The starting design is an antibody Fv modelled against a MarR-type helix-turn-helix protein, with both variable domains resting on a patch of helices and their adjoining loops. A computed assessment of the interface stands behind every change in binding described here, and neither structures nor outcomes are measured.

Target: MVCFGVYSASHAFTQAYRRVLAPWKLTYPQYLVIVALGEQEPRSVKELGEELFLDSGTLSPLIRRLEARGVVSRSRSPHDERVVEVALTDDGRALRSELSVVGAEIARCTGLTEEKARMLLDVVHDLNRVMRTTDEAIAS

Starting design: VH: EVQLQQSGAELVKPGASVKLSCTASGFIISSYIIHWVKQRPEQGLEWIGRIYPSRGLLRYDPKFQGKATITADTSSNSAYLQVSSLTSEDTAVYYCARDDRKTEAMAYWGQGTSVTVSS VL: DIQMTQTTSSLSASLGDRVTISCRASQDVDKYLNWYQQKPDGTVKLLIYYASKLHSGVPSRFSGSGSGTDYSLTISNLEQEDVATYFCQQDLLGKSTFGGGTKLEIK

Structure prediction before any mutation:
Amino acid sequence: MVCFGVYSASHAFTQAYRRVLAPWKLTYPQYLVIVALGEQEPRSVKELGEELFLDSGTLSPLIRRLEARGVVSRSRSPHDERVVEVALTDDGRALRSELSVVGAEIARCTGLTEEKARMLLDVVHDLNRVMRTTDEAIAS
Amino acid sequence: EVQLQQSGAELVKPGASVKLSCTASGFIISSYIIHWVKQRPEQGLEWIGRIYPSRGLLRYDPKFQGKATITADTSSNSAYLQVSSLTSEDTAVYYCARDDRKTEAMAYWGQGTSVTVSS
Amino acid sequence: DIQMTQTTSSLSASLGDRVTISCRASQDVDKYLNWYQQKPDGTVKLLIYYASKLHSGVPSRFSGSGSGTDYSLTISNLEQEDVATYFCQQDLLGKSTFGGGTKLEIK
């Protein structure tokens, strides 16, 4: 019941984001990268992967496509040339600013009040933290 | 049944402004993306910009930034294009077009409004 | 800015021919590439969306292909009603750019 509820809600959110992001032809993971860089840039690929729960196999091709589209740029860290950093371009910052409406649109589509969204986030965050800790223990 | 009806031809003087209308029937204009497209005589199509009124989205091609102003009015179910500081380069047919949710492309076009800038 | 290039501005062909119109983007547009037909009277219609998907009501003799930066529109079994100007258009990231157009005539 709970597992199917979470699975079914995840699918509904994915479809909601697909509709809301259609004007920009963006995927949900691409949107998340742009939002994360809007909060703080530059960021290493590792930092983005940790925040977004995306491995490098998923994240690197996604960033390469955003770079090809002129949304982000990649460079080597001035502090460690082995580290690739990602930042928004001027076009990427303009796009990020335009995307500020997405949050309100998702709230309308879901009917979540700010209070309910906070409660749901707390529960899901705790679940993810426990499940990821369990996976690490099993793998070791 | 989806239709976009554009205002009639305009003859205007250089330096003036013109405001063109695009009235929707068969749908509520604020719920859709409306594009404006320019076509100079014997030339191709140029995208001016778009408006998505209910989501507060407004975007222009940089070439038209400061030259064109796109607005919409829910009470008249219409979108508008204002072109300012008119020159001979603004002599064109101006189209409005609506996106389609399935195709996410400009599936519905108005008939066009001819604007002639003449001294 | 993404530029769209249609290198052939004018094309003549005979009834029944197969014609191909090319379109090149300055950057990868990820198949967010549409084709429009503008009749001599100025009427504009969507033909193809997402590079290869046929819009409702468009004859099956029209087809689109391509990916990345290179796209094409093919008209098989050319008919008199196909006399028009054909435009490609990219609409990635909420911003549109049209190609210069290819005018098709029947000789």
């Amino acid at each position: 019941m709970v597992c199917f509820g979470v699975y079914s809600a995840s699918h509904a959110f994915t479809q909601a984001y697909r509709r809301v992001l259609a004007p920009w032809k963006l995927t949900y993971p691409q949107y998340l990268v742009i939002v994360a860089l809007g909060e703080q840039e530059p960021r290493s690929v590792k930092e983005l992967g940790e925040e977004l729960f995306l491995d490098s196999g998923t994240l690197s091709p996604l960033i390469r496509r955003l770079e090809a589209r002129g949304v982000v740029s990649r460079s080597r860290s001035p502090h460690d040339e082995r580290v690739v950093e990602v930042a928004l371009t001027d076009d990427g910052r303009a796009l990020r600013s335009e995307l500020s409406v997405v949050g309100a649109e998702i709230a309308r589509c879901t009917g979540l009040t700010e209070e309910k969204a906070r409660m749901l986030l707390d529960v899901v965050h705790d679940l993810n933290r426990v499940m990821r800790t369990t996976d690490e223990a099993i793998a070791s | 049944e989806v239709q976009l009806q554009q205002s009639g031809a305009e003859l205007v003087k250089p330096g003036a402004s013109v405001k063109l209308s695009c009235t929707a029937s068969g749908f509520i204009i604020s719920s859709y993306i409306i594009h404006w497209v320019k076509q100079r005589p014997e030339q191709g199509l140029e995208w001016i910009g778009r408006i998505y009124p209910s989501r507060g989205l407004l975007r222009y091609d940089p070439k038209f930034q400061g030259k064109a102003t796109i607005t919409a009015d829910t009470s008249s179910n219409s979108a508008y294009l204002q072109v300012s500081s008119l020159t001979s380069e603004d002599t064109a047919v101006y189209y409005c077009a609506r996106d389609d949710r399935k195709t996410e492309a400009m599936a519905y076009w108005g008939q066009g409004t001819s604007v002639t800038v003449s001294s | 800015d993404i530029q769209m290039t249609q290198t052939t501005s004018s094309l003549s062909a005979s009834l029944g021919d197969r014609v191909t119109i090319s379109c090149r983007a300055s950057q990868d547009v990820d198949k967010y590439l549409n084709w429009y037909q503008q009749k001599p009277d100025g009427t504009v219609k969507l033909l193809i969306y997402y590079a290869s998907k046929l819009h409702s009501g468009v004859p099956s003799r029209f087809s689109g292909s391509g990916s990345g930066t290179d796209y094409s529109l093919t008209i098989s079994n050319l008919e008199q009603e196909d006399v028009a100007t054909y435009f490609c258009q990219q609409d990635l990231l909420g911003k549109s750019t049209f190609g210069g157009g290819t005018k098709l005539e029947i000789k």

Numbering runs sequentially along each chain. Binder residues are marked VH or VL, and unmarked residues belong to the target.

VH I33 and VH Y52 rest against P23, while VH R50 hydrogen-bonds to its backbone. VH R55 and VH L57 lie against W24, and VH R59 forms a salt bridge with E98. VL D28 pairs with R65, VL D30 with R65 and R69, and VL D91 with K25. VL L93 and VL G94 make backbone hydrogen bonds with W24 and P23, respectively. This is our first working design.

Problem: What does the substitution VL D30E do in CDR-L1?

Solution: Computed binding stays about level, so the working design is unchanged. Glutamate keeps both of aspartate's salt bridges, to R65 and R69, and also leans on R65. Elsewhere, VH L57 gains contact with V101, while VH R50 loses its hydrogen bond to P23. The flexible arginines seem to accept an acid of either length.

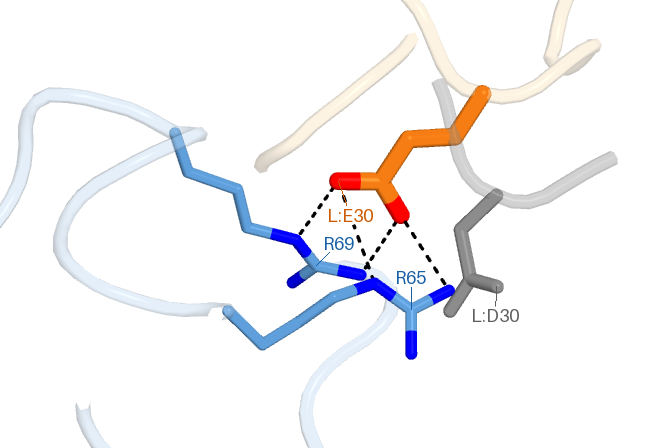
VL D30E is shown beside R65 and R69, with the old side chain gray, the new one orange and target residues blue. The close-ups each come from a single predicted structure, whose polar contacts are dashed; the text follows the consensus of the predictions, so the two can differ.

Problem: How does a candidate with VL L93V, in CDR-L3, fare?

Solution: Computed binding goes down, and we keep leucine. It lies against L26 while its backbone bonds to that of W24. The valine candidate cannot be placed reliably, so any explanation is tentative: a shorter side chain, branched close to the backbone, may reach L26 less well.

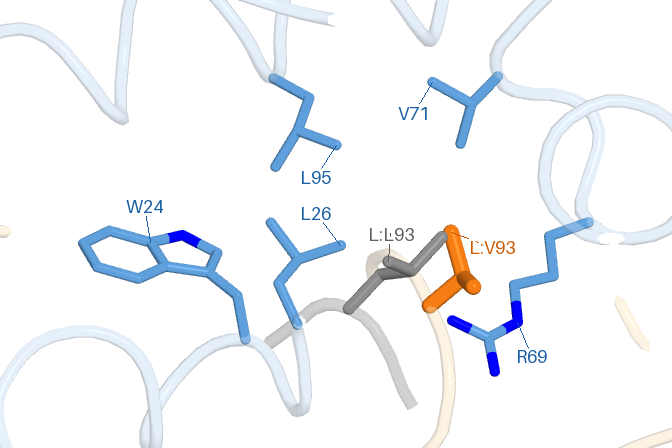
VL L93V is overlaid on the earlier pose, with W24, L26, R69, V71 and L95.

Problem: What follows from VH R55F in CDR-H2?

Solution: Computed binding goes down, and arginine stays. It hydrogen-bonds to the backbone of V20 and lies along V20, W24 and E105. Phenylalanine's side chain cannot donate that bond, which may matter, but the candidate's position is too uncertain to show what the ring touches.

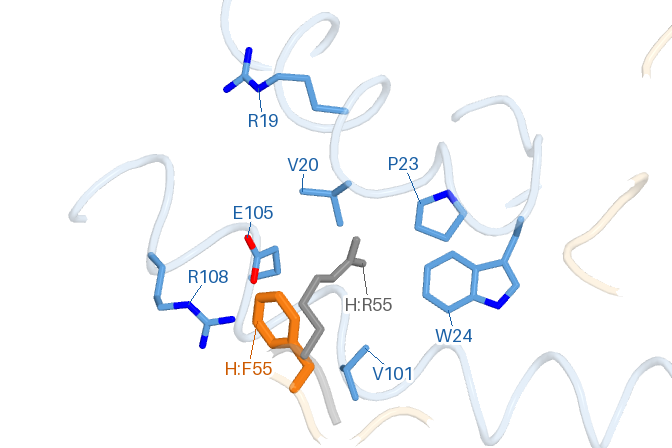
VH R55F is superimposed on the earlier pose, among R19, V20, P23, W24, V101, E105 and R108.

Problem: What about VH R101K in CDR-H3?

Solution: Computed binding goes up, and this candidate becomes the working design. Neither arginine nor lysine touches the target consistently here, so the contacts do not explain the gain. Both are positively charged, and an indirect effect on the loop's shape is one possibility.

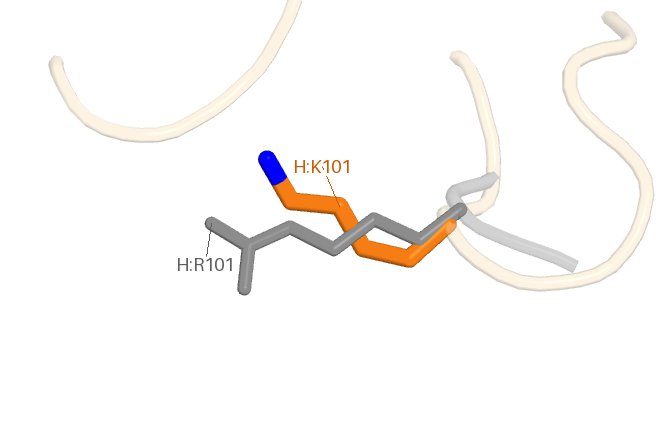
VH R101K is shown with no target residue near enough to draw.

Problem: Staying in CDR-H3, what does VH E104T do?

Solution: Computed binding goes down, so glutamate remains. In the working design its backbone hydrogen-bonds to K25, whereas threonine only grazes that lysine. The backbone of VL D91 picks up a bond to K25, but VH R50 loses its bond to P23 and VL L93 loses contact with R69. VL D1 also comes near the target's D91, a like charge. Glutamate may help position the loop beside the positive K25.

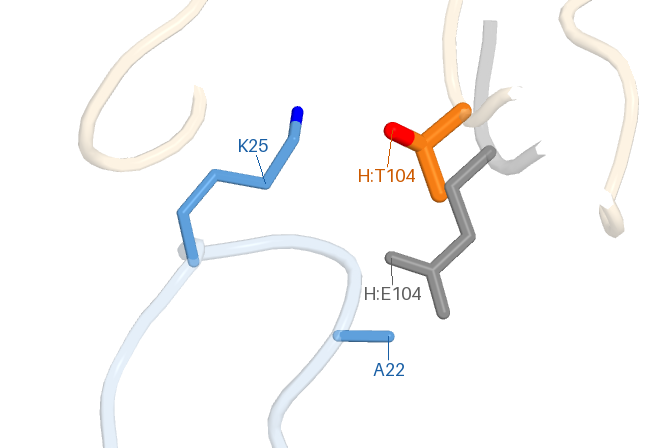
VH E104T is drawn with A22 and K25.

Problem: How does the design respond to VL G94D in CDR-L3?

Solution: Computed binding goes down sharply, and glycine is retained. Its backbone bonds directly to that of P23, while the aspartate candidate has no dependable placement. Such a close approach probably leaves little room for a side chain, and glycine also permits backbone angles that other residues resist.

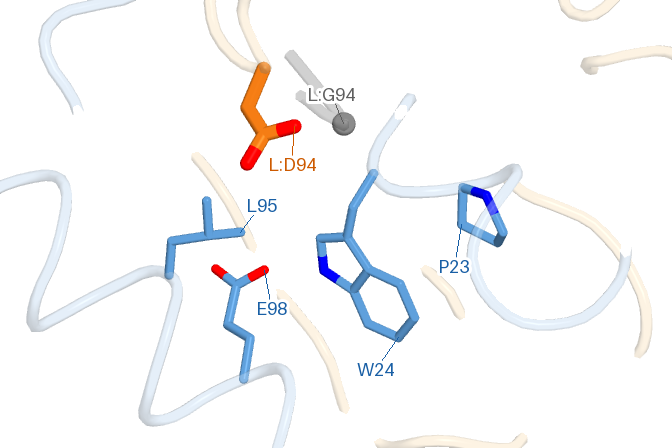
VL G94D is drawn with P23, W24, L95 and E98.

Problem: What happens with VH E104Q in CDR-H3?

Solution: Computed binding goes down steeply, and the working design stands. Glutamine has nearly glutamate's shape but no charge, and it gives no trustworthy pose in which to check the backbone bond to K25. Both neutral replacements do worse, suggesting that negative charge near K25 matters even though the hydrogen bond comes from the backbone.

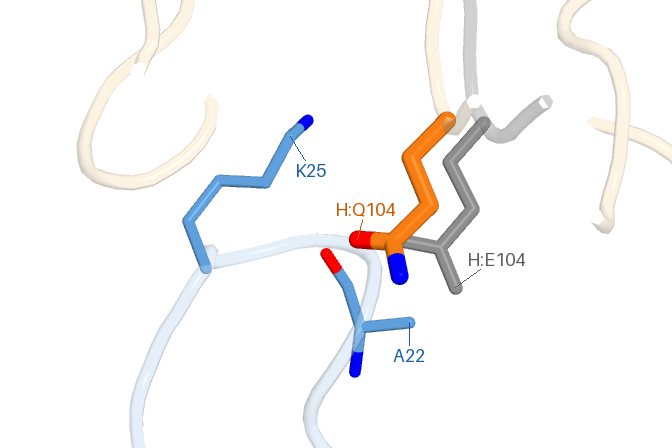
VH E104Q appears alongside A22 and K25.

Problem: What does VH R55W bring to CDR-H2?

Solution: Computed binding goes up, and tryptophan joins VH K101 in the working design. Arginine's hydrogen bond to V20 and the salt bridge it makes at this stage with E105 give way to broad packing against V20, P23, W24, V101 and E105. VL Q27 also gains contact with R69 and a hydrogen bond to the backbone of A68. In exchange, VH R50 loses a salt bridge to E98 and VH Y52 leaves P23.

The large indole plausibly suits this mostly nonpolar patch. Since phenylalanine does worse than arginine, however, an aromatic ring alone seems insufficient.

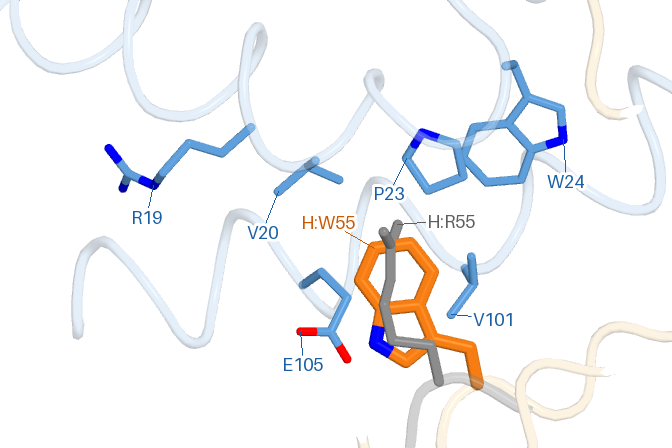
VH R55W is shown among R19, V20, P23, W24, V101 and E105.

Problem: Where does VL D30L, in CDR-L1, leave us?

Solution: Computed binding goes down by a wide margin, so we keep aspartate. Leucine is similarly branched but cannot form the salt bridges to R65 and R69, and its candidate settles into no reliable pose. Given that glutamate is tolerated, the missing charge is the likely cause.

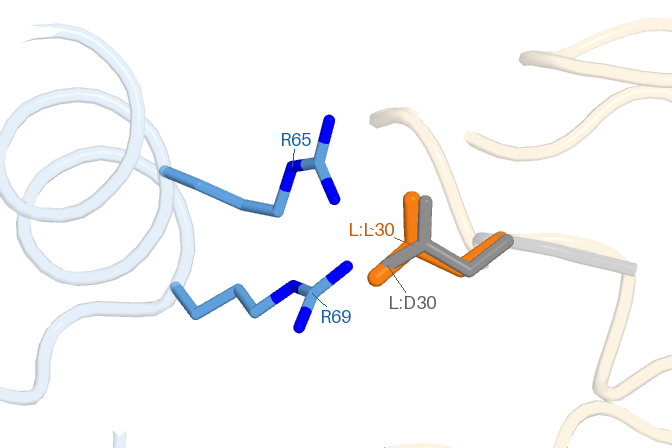
VL D30L is laid over the earlier pose, next to R65 and R69.

Problem: What is the effect of VH P53L in CDR-H2?

Solution: Computed binding goes up, and leucine is carried forward with VH K101 and VH W55. Neither proline nor leucine makes a lasting contact with the target, so the interface offers no direct explanation. Removing proline's constraint on the backbone might help the loop present nearby VH W55, but that is conjecture.

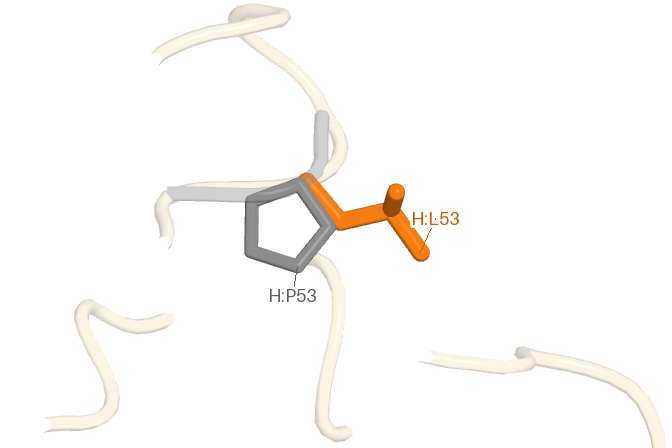
VH P53L is pictured without target residues, as none lies close enough.

Problem: How does VH W55K, in CDR-H2, compare with the working design?

Solution: Computed binding goes down markedly, and tryptophan stays. Lysine touches E105 and forms a salt bridge with it, but gives up V20, P23, W24 and V101 and sits near the like-charged R108. VH L57 gains contact with V101, and VL Q27 bonds to the backbone of R69. These additions apparently cannot replace the surface that the indole covers.

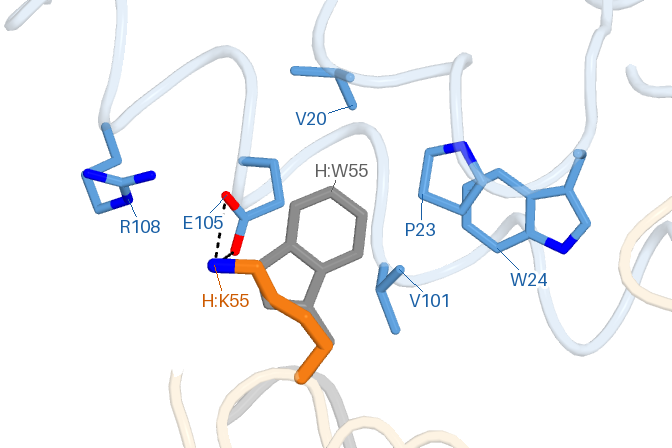
VH W55K is drawn with V20, P23, W24, V101, E105 and R108.

Problem: What does VL G in place of D do in CDR-L1, the substitution VL D30G?

Solution: Computed binding goes down heavily, and aspartate is kept. Glycine loses both salt bridges, to R65 and R69, and makes no persistent contact, although VL L93 gains one with V71. With both leucine and glycine far behind, charge appears more important here than size.

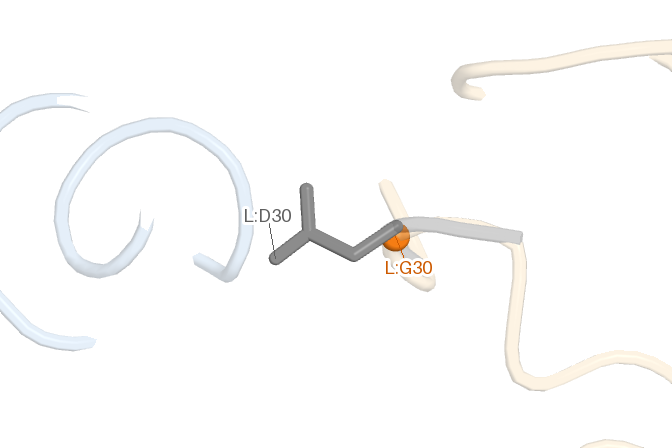
VL D30G is shown with the old binder laid onto the new pose and no target residue close enough to draw.

Problem: What comes of VH W55Y in CDR-H2?

Solution: Computed binding goes down a long way, leaving the working design as it is. Tryptophan spans the patch from V20, P23 and W24 across to V101 and E105, whereas the tyrosine candidate cannot be positioned with confidence. Together with the phenylalanine result, this suggests that a single ring lacks the necessary breadth or shape.

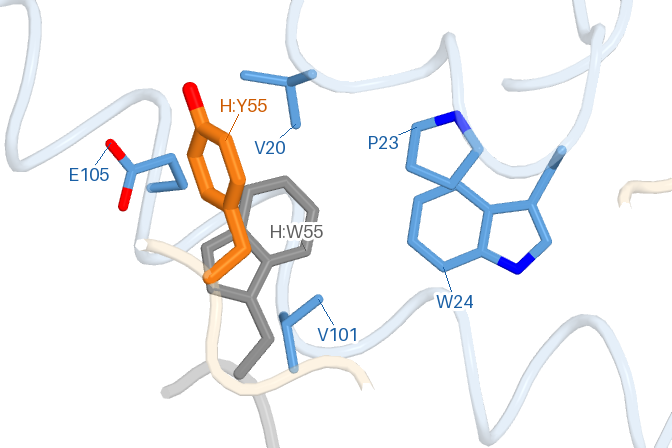
VH W55Y is shown with V20, P23, W24, V101 and E105.

Problem: What should we expect from VL Y32K in CDR-L1?

Solution: Computed binding goes down substantially, so tyrosine remains. Its ring lies against K25. Lysine would remove that flat surface and bring a positive charge toward an already positive region. Repulsion is a reasonable guess, though the candidate's pose is too doubtful to confirm it.

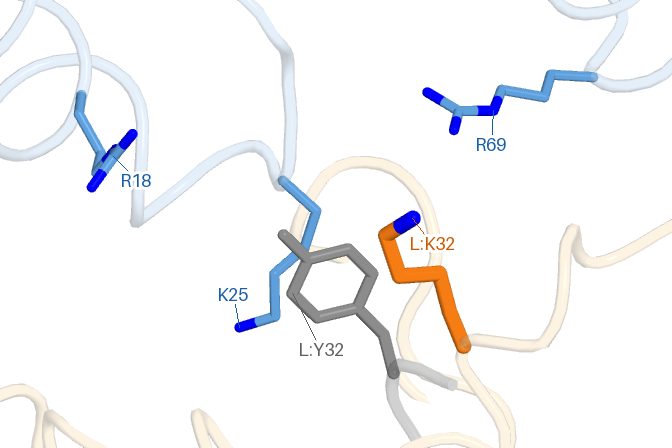
VL Y32K is drawn with R18, K25 and R69.

Problem: What does VL G94A change in CDR-L3?

Solution: Computed binding goes down sharply, and we retain glycine. In the current working design it only brushes P23 and W24, as does alanine, while VL Q27 loses its bond to the backbone of A68. The local contacts do not explain so large a drop. Because aspartate also does poorly, the loop may depend on glycine's conformational freedom.

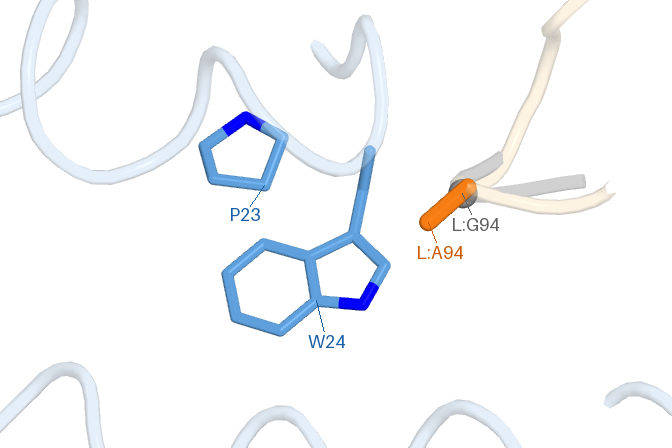
VL G94A appears beside P23 and W24.

The best design overall carries VH P53L, VH R55W and VH R101K. Its computed binding is far above that of the start, and its interface is predicted with confidence.

Final design: VH: EVQLQQSGAELVKPGASVKLSCTASGFIISSYIIHWVKQRPEQGLEWIGRIYLSWGLLRYDPKFQGKATITADTSSNSAYLQVSSLTSEDTAVYYCARDDKKTEAMAYWGQGTSVTVSS VL: DIQMTQTTSSLSASLGDRVTISCRASQDVDKYLNWYQQKPDGTVKLLIYYASKLHSGVPSRFSGSGSGTDYSLTISNLEQEDVATYFCQQDLLGKSTFGGGTKLEIK

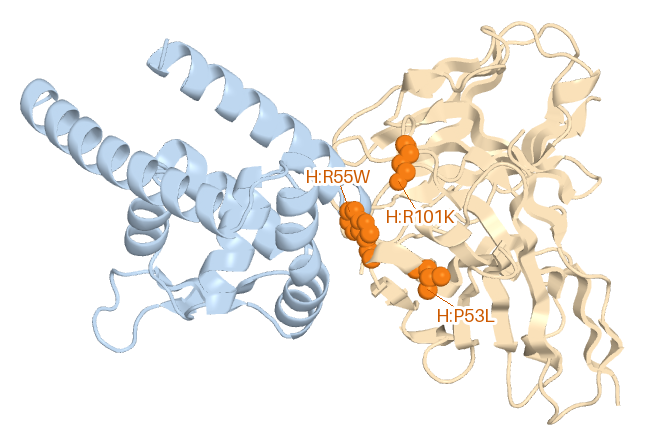
The whole final complex shows the target in pale blue, the binder in pale orange and the side chains that differ from the start as orange spheres.

What does this target want from a binder? The predictions favor tryptophan at VH 55, covering V20, P23, W24, V101 and E105, and an acid at VL 30 facing R65 and R69. Around K25 they favor glutamate at VH 104 and tyrosine at VL 32. In CDR-L3 they favor leucine at VL 93, against L26, followed by glycine at VL 94. The salt bridges from VL D91 to K25 and from VH R59 to E98 persist, though neither is tested by substitution. VH L53 and VH K101 improve computed binding without steady target contact.

The predictions disfavor a single ring or lysine at VH 55, an uncharged residue at VL 30 or VH 104, lysine at VL 32, valine at VL 93, and even a small side chain at VL 94.